Scientist: The target is a DUF2283 domain-containing protein from Kitasatospora.

Target sequence: MRSRDPRRRRPRPARGARPALRRRNAIEIHYSDSTGEALLLGNREELLALAEVIRSGAGRVGLAPVTDAAPYDRGLAVLEVETVAEAAVTLSVEGSSDRFRITGEPRLLDVLAANIEEYGRHADAGNSLDHLHVDYFPDHYYLSPESESLVVSLPG

Starting minibinder: MIIDFYYFPESNLKKYLEYLKEKMPEELADLDIEKVVKEFKEGKLEKVKGGRGEPALLLFKNEKAGLALVAAPSGDRYRVSVEVEQQ

Folding the sequences together gives this model.
Amino acid sequence: MRSRDPRRRRPRPARGARPALRRRNAIEIHYSDSTGEALLLGNREELLALAEVIRSGAGRVGLAPVTDAAPYDRGLAVLEVETVAEAAVTLSVEGSSDRFRITGEPRLLDVLAANIEEYGRHADAGNSLDHLHVDYFPDHYYLSPESESLVVSLPG
Amino acid sequence: MIIDFYYFPESNLKKYLEYLKEKMPEELADLDIEKVVKEFKEGKLEKVKGGRGEPALLLFKNEKAGLALVAAPSGDRYRVSVEVEQQ
């Protein structure tokens, strides 16, 4: 009998059937374990909602399963936001975790949220090659040097 | 093809251009960062249309590589884009 720890509970029937019926309303994050690079795919509404969670400084966003992560290694399951006082924004995945964490102080989380919101509002101009890069460089105005790299994309 | 690097204050422009030059050293070999930053501050950069049709400033162009760097104001910050021509 399988318990409710995600793997010891249930049968798969519920898993296979439900994800396919609900995938259009959830962000995907594809992640590369070897490089620490991530790709976040979301439509405008999802990106605007994500910006609100980041701006709030706390919360969890369930992510859609990824059936084909190539050229990345795998999909992640949840995005978590947490306020950390007097800290630059850090994007991280610890080890083999399926959790994408965003941490930082409120004012700097607001900067990331504003960037994602602005991208989400303008990305429907019909150019699906537009991406938002969230990459550290020296003296970055909100990112920590420890942050993973992220590309945000609105599928066209 | 457009690659957007969203939102930095003017003070980060130099560091960002240094970062880009490290990532694309051959394509940006002729980029004179000090000159571009100076002209940006002095309002002397050529006005162009960005890849989304918006008003922007031309930071650098490499016609052989079909590559341009443009900066567009967005609120109190700037969006810098790397634009690459296909074919």

None of these binders has been made or tested; all structures and binding effects are predictions.

Does the S74N mutant hold onto the target as well as the starting design?

Colleague: No, it is predicted to hold on less well. Ser74, on the binder's fourth strand, hydrogen bonds to target Glu118. The longer asparagine may fit that spot poorly, but the mutant has no reliable bound position to confirm this.

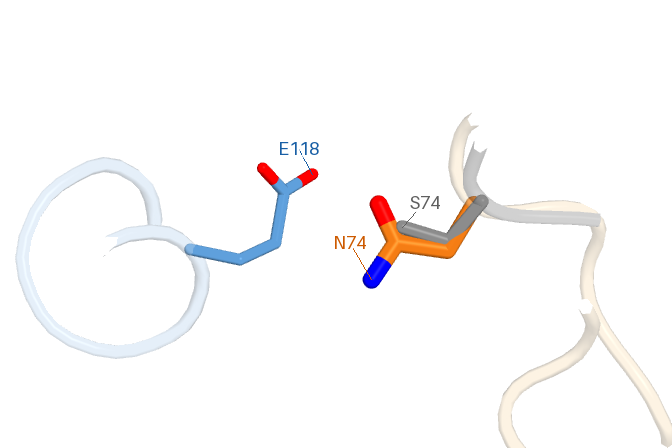
S74N overlaid on the parent's pose, with the old side chain gray, the new one orange and target Glu118 blue. These views use one predicted model apiece and draw its polar contacts as dashes; some don't hold up in repeat predictions, and the text doesn't count them.

Scientist: Is I2H+R77V better, worse or the same as the parent sequence, our best so far?

Colleague: Worse, by prediction. Binder Ile2 only grazes target Asn127, Leu129 and Asp130, while Arg77, on the binder's fifth strand, lies against target Tyr141. Valine may be too short to reach that ring, though the new contacts are uncertain.

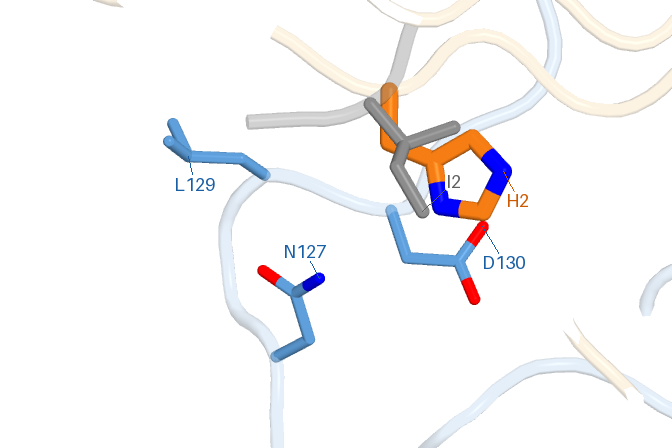
I2H beside target Asn127, Leu129 and Asp130.

Scientist: If Y7W+N12Y were built, would it beat the parent sequence?

Colleague: Probably not; it is expected to fall short. Binder Tyr7 rests against target Asn115 and Glu118, and Asn12, on the binder's first helix, hydrogen bonds to the backbone of target Asp139 and Tyr141. Bulkier rings could disrupt either site, but no dependable complex emerges.

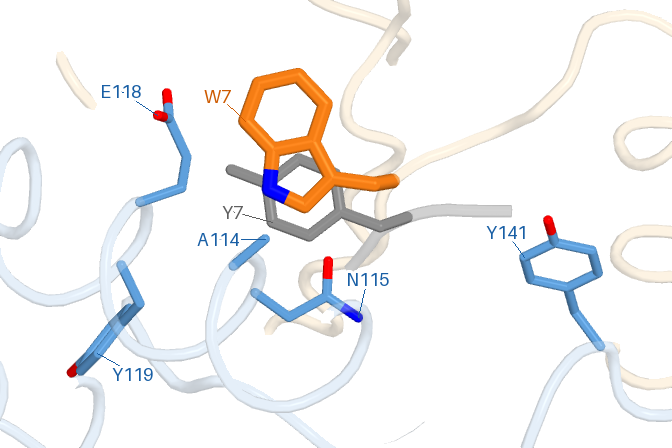
Y7W among target Ala114, Asn115, Glu118, Tyr119 and Tyr141.

Scientist: Does S74V+R77I hurt binding?

Colleague: Yes, it hurts predicted binding. Valine cannot make serine's hydrogen bond to target Glu118, and isoleucine has less reach toward target Tyr141 than arginine. With the mutant's placement unresolved, neither change can take the blame alone.

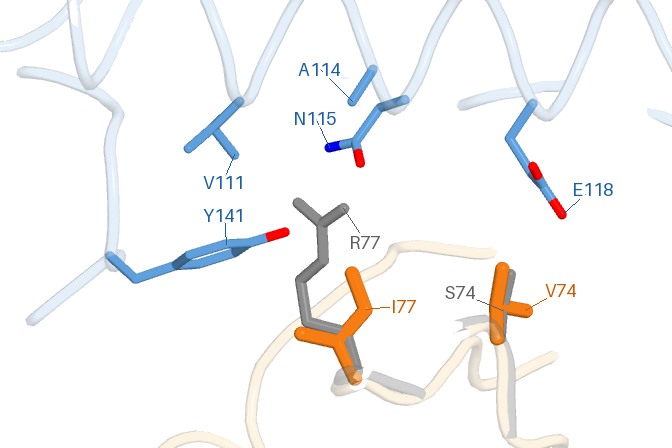
S74V+R77I overlaid on the parent's pose, near target Asn115, Glu118 and Tyr141.

Scientist: Does K15I keep the parent's hold on the target?

Colleague: No, its modelled hold is far weaker, with no trustworthy pose. Lys15, on the binder's first helix, lies against target Phe137 and forms a salt bridge with Asp139. Isoleucine keeps hydrocarbon surface but loses length and charge, which suggests that the pairing matters.

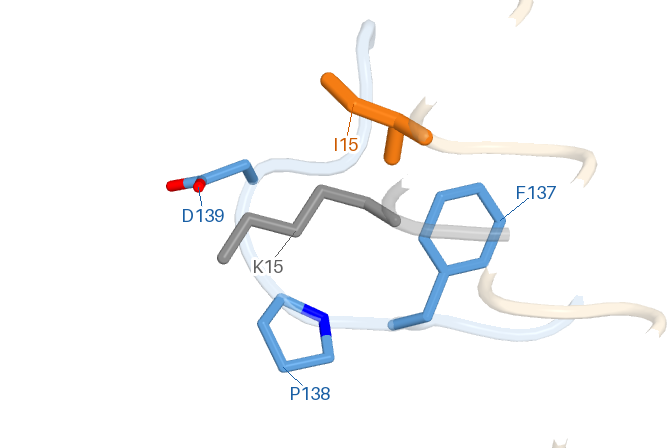
K15I beside target Phe137, Pro138 and Asp139.

Scientist: How does N12Q+Y19Q compare with the parent sequence?

Colleague: It is predicted to be far worse. Binder Asn12 and Tyr19 both contact target Phe137. An extra methylene at 12 could misalign the amide's bonds to the target backbone, while position 19 loses its ring. Both are inferences, since the bound arrangement is unclear.

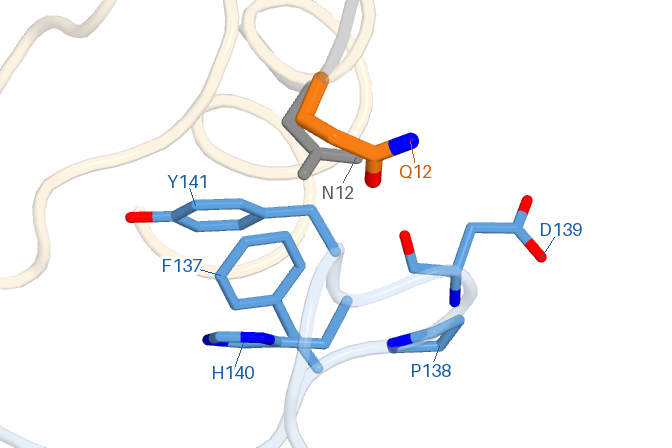
N12Q overlaid on the parent's pose, by the target loop from Phe137 to Tyr141.

Scientist: Would R52F, if made, outperform the parent?

Colleague: Probably not; the prediction puts it far behind and leaves its position unsettled. Arg52, in a binder loop, forms a salt bridge with target Asp130. Phenylalanine offers that carboxylate no countercharge, a plausible cause.

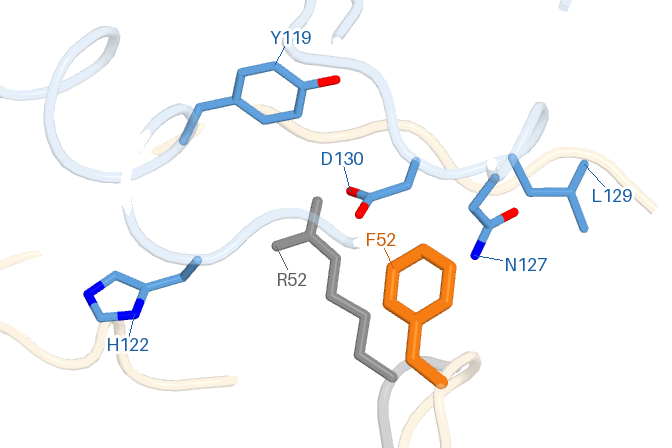
R52F near target Tyr119, His122 and Asp130.

Scientist: Does Y6K+Y19W harm binding?

Colleague: Yes, computed binding drops sharply. Binder Tyr6 just brushes target His133, and binder Tyr19 meets target Phe137. Lysine might unsettle the first strand's packing, or tryptophan might crowd Phe137; there is no credible pose to decide.

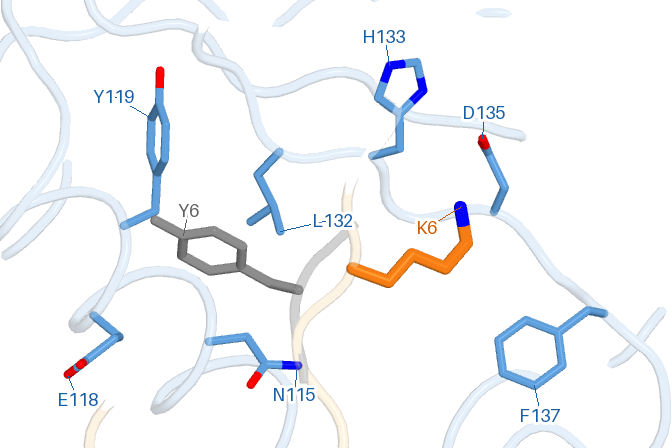
Y6K with target Leu132, His133, Asp135 and Phe137.

Scientist: Does D4Y+R52M hold on as well as the parent sequence?

Colleague: No, less well in the prediction. Binder Asp4 only skims target His131 and His133, and where the tyrosine would sit is uncertain. Methionine is long and flexible like arginine, but cannot form the salt bridge to target Asp130.

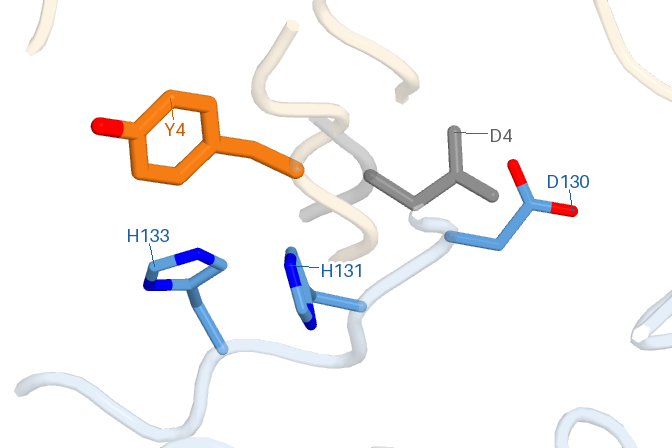
D4Y beside target Asp130, His131 and His133.

Scientist: Is Y19L+R52K better, worse or the same?

Colleague: Far worse, as computed, and it cannot be placed reliably. Leucine removes the ring lying against target Phe137. Lysine keeps a positive charge for target Asp130 but lacks arginine's forked hydrogen-bonding group. Keeping that charge is not enough in this pair.

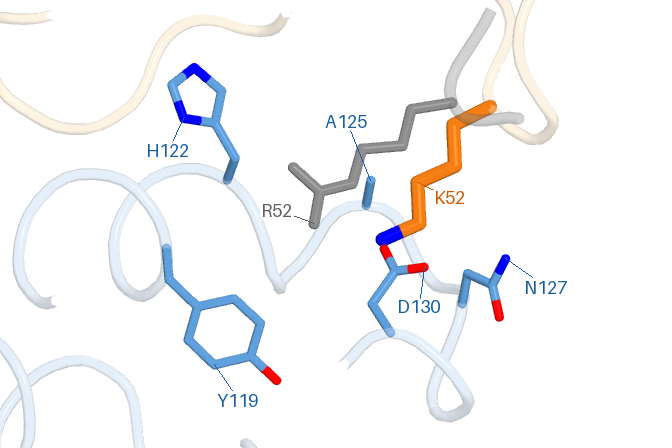
R52K overlaid on the parent's pose, near target His122, Asn127 and Asp130.

Scientist: Assuming Y6M+R77E were built, would it beat the parent?

Colleague: Probably not; it is predicted to fall far short. The binder loses its ring at 6, and the arginine against target Tyr141 becomes an acid. Repulsion from this acidic target surface is conceivable, but the new contacts are unknown.

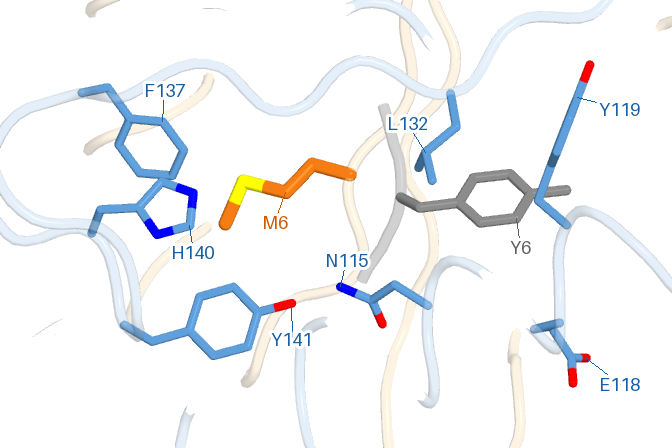
Y6M overlaid on the parent's pose, near target Leu132, Phe137 and Tyr141.

Scientist: Does F8V hurt binding?

Colleague: No, it is predicted to help. Phe8, on the binder's first strand, contacts target Tyr141 through packing and a backbone hydrogen bond. Valine hardly reaches it, but binder Phe5 gains contact with target Asp130. Perhaps the smaller, strand-favoring residue lets the whole strand settle. F8V joins the parent sequence.

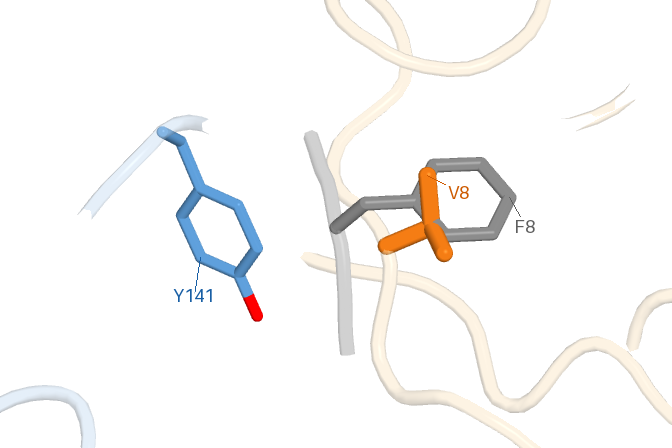
F8V beside target Tyr141.

Scientist: Does F5N+S74V hold on as well as this new parent?

Colleague: Yes, and far better by prediction. Binder Phe5 lies against target Tyr119, Asp130, His131 and Leu132. Asparagine keeps the backbone pairing with target His131 and His133 and adds hydrogen bonds to Asp130 and the His131 backbone, so a small amide seems to suit this polar strand edge. Binder Val74 trades serine's hydrogen bond for packing against target Glu118. Neither change is isolated, and both are carried forward.

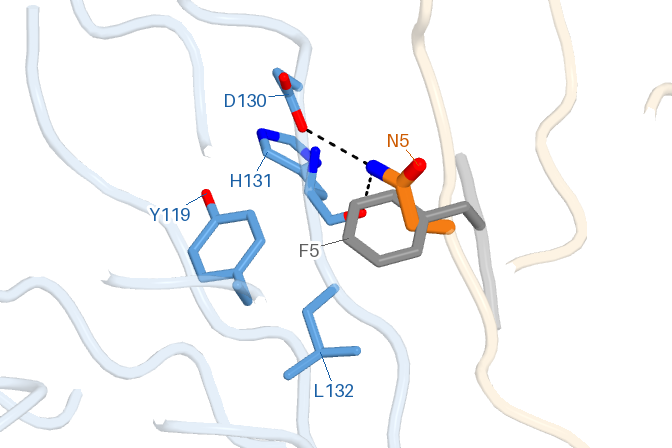
F5N among target Tyr119, Asp130, His131 and Leu132.

Scientist: Where does N12G+Y19I stand against the parent sequence?

Colleague: Its predicted binding is worse. Glycine loses the hydrogen bonds to the backbone of target Asp139 and Tyr141 and scarcely meets Phe137. Isoleucine still touches target Phe137 but gives up tyrosine's hydrogen bond and packing with Asp135. New bonds from binder Tyr7 and Arg79 to target Glu118 apparently don't compensate.

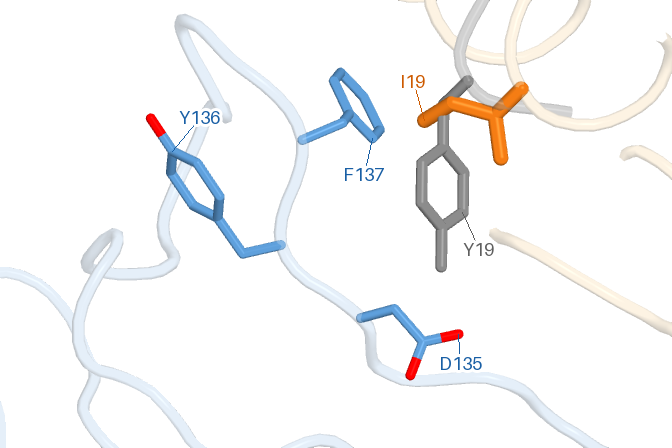
Y19I beside target Asp135, Tyr136 and Phe137.

Scientist: Would Y16L+G51P beat the parent if it were made?

Colleague: Most likely yes, according to the prediction. Leucine, on the binder's first helix, contacts target Phe137 as tyrosine does. Loop position 51 makes no lasting target contact either way, though proline may stiffen it. At the binder's N-terminus, the backbone bond to target Asn127 shifts from Ile2 to Met1. Binder Ile2 takes over from Ile3 in packing against target Leu129, and Ile3 pairs with that residue's backbone. Which change drives this is unclear; both enter the parent sequence.

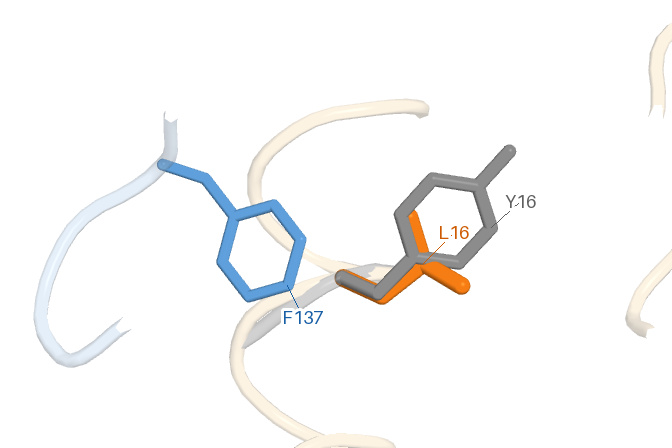
Y16L beside target Phe137.

Scientist: Does Y19M+R79H hurt binding?

Colleague: Yes, modelled binding weakens. Methionine still lies against target Asp135 and Phe137 but has no hydroxyl to bond with Asp135. Histidine, on the binder's fifth strand, loses arginine's salt bridge to target Glu118. The binder's N-terminal contacts also revert, so several losses may contribute.

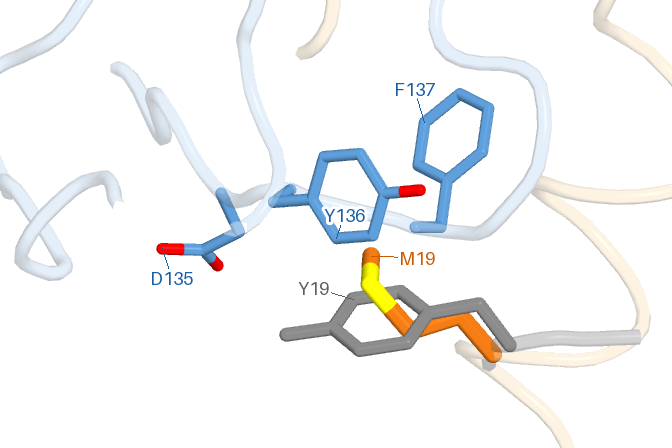
Y19M beside target Asp135, Tyr136 and Phe137.

Scientist: Does Y7I+R79V hold on as well as the parent sequence?

Colleague: Yes, about as well in the prediction. Isoleucine keeps the packing against target Asn115, Glu118 and Leu132 and the backbone bond to Tyr141. Tyrosine's hydrogen bonds to target Glu118 and Tyr119 go, as does binder Arg79's salt bridge, while binder Lys15 gains contact with target Pro138. Those polar links therefore look dispensable here. The parent stays unchanged.

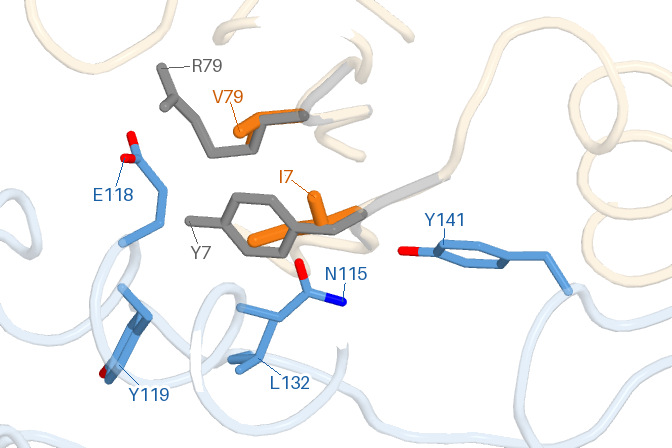
Y7I+R79V with target Asn115, Glu118, Tyr119, Leu132 and Tyr141.

Scientist: Is L31I better, worse or the same?

Colleague: About the same, as computed. Neither side chain makes sustained contact with the target from this binder loop, and the change is not kept.

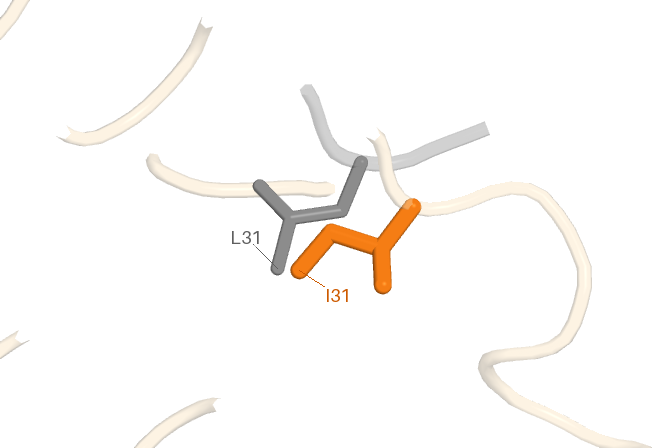
L31I, with no target residue close enough to be drawn.

Scientist: Which design is best overall?

Colleague: The one carrying F5N+V8 from F8V, together with Y16L+G51P+S74V. Its modelled interface is confident, and it is predicted to bind far better than the start.

Final sequence: MIIDNYYVPESNLKKLLEYLKEKMPEELADLDIEKVVKEFKEGKLEKVKGPRGEPALLLFKNEKAGLALVAAPVGDRYRVSVEVEQQ

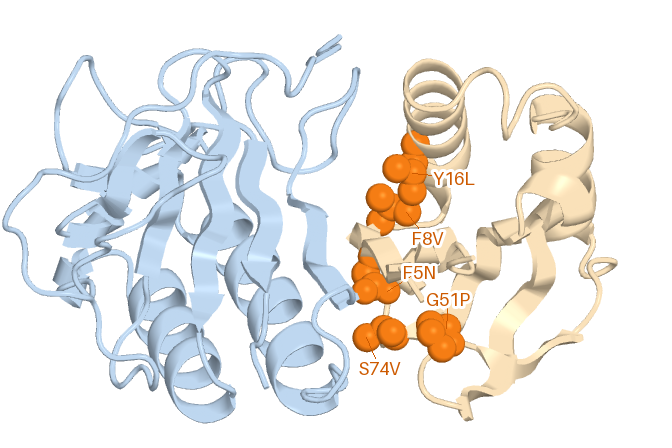
The final complex, with the target pale blue, the binder pale orange and the side chains changed from the start as orange spheres.

Scientist: What does this target want from a binder?

Colleague: The predictions favor a first strand whose backbone pairs with target Leu129, His131 and His133 through binder positions 3 and 5. The best design has a small amide at 5 for target Asp130, a hydrophobic side chain at 7 against target Leu132, and compact valine rather than phenylalanine at 8.

They also favor a helix that surrounds target Phe137 and bonds to its neighbors: binder Asn12 to the loop backbone, Lys15 to target Asp139 and Tyr19 to target Asp135, with leucine sufficient at 16. Binder Arg52 supplies a countercharge for target Asp130. Near target Glu118, packing such as binder Val74's appears adequate, and the salt bridge from binder Arg79 seems optional.

They argue against removing the charge at binder position 15 or 52, or putting asparagine at 74. Every mutant replacing binder Tyr6, Asn12, Tyr19 or Arg77 also fares worse, though always alongside a second change, so their individual importance is less certain.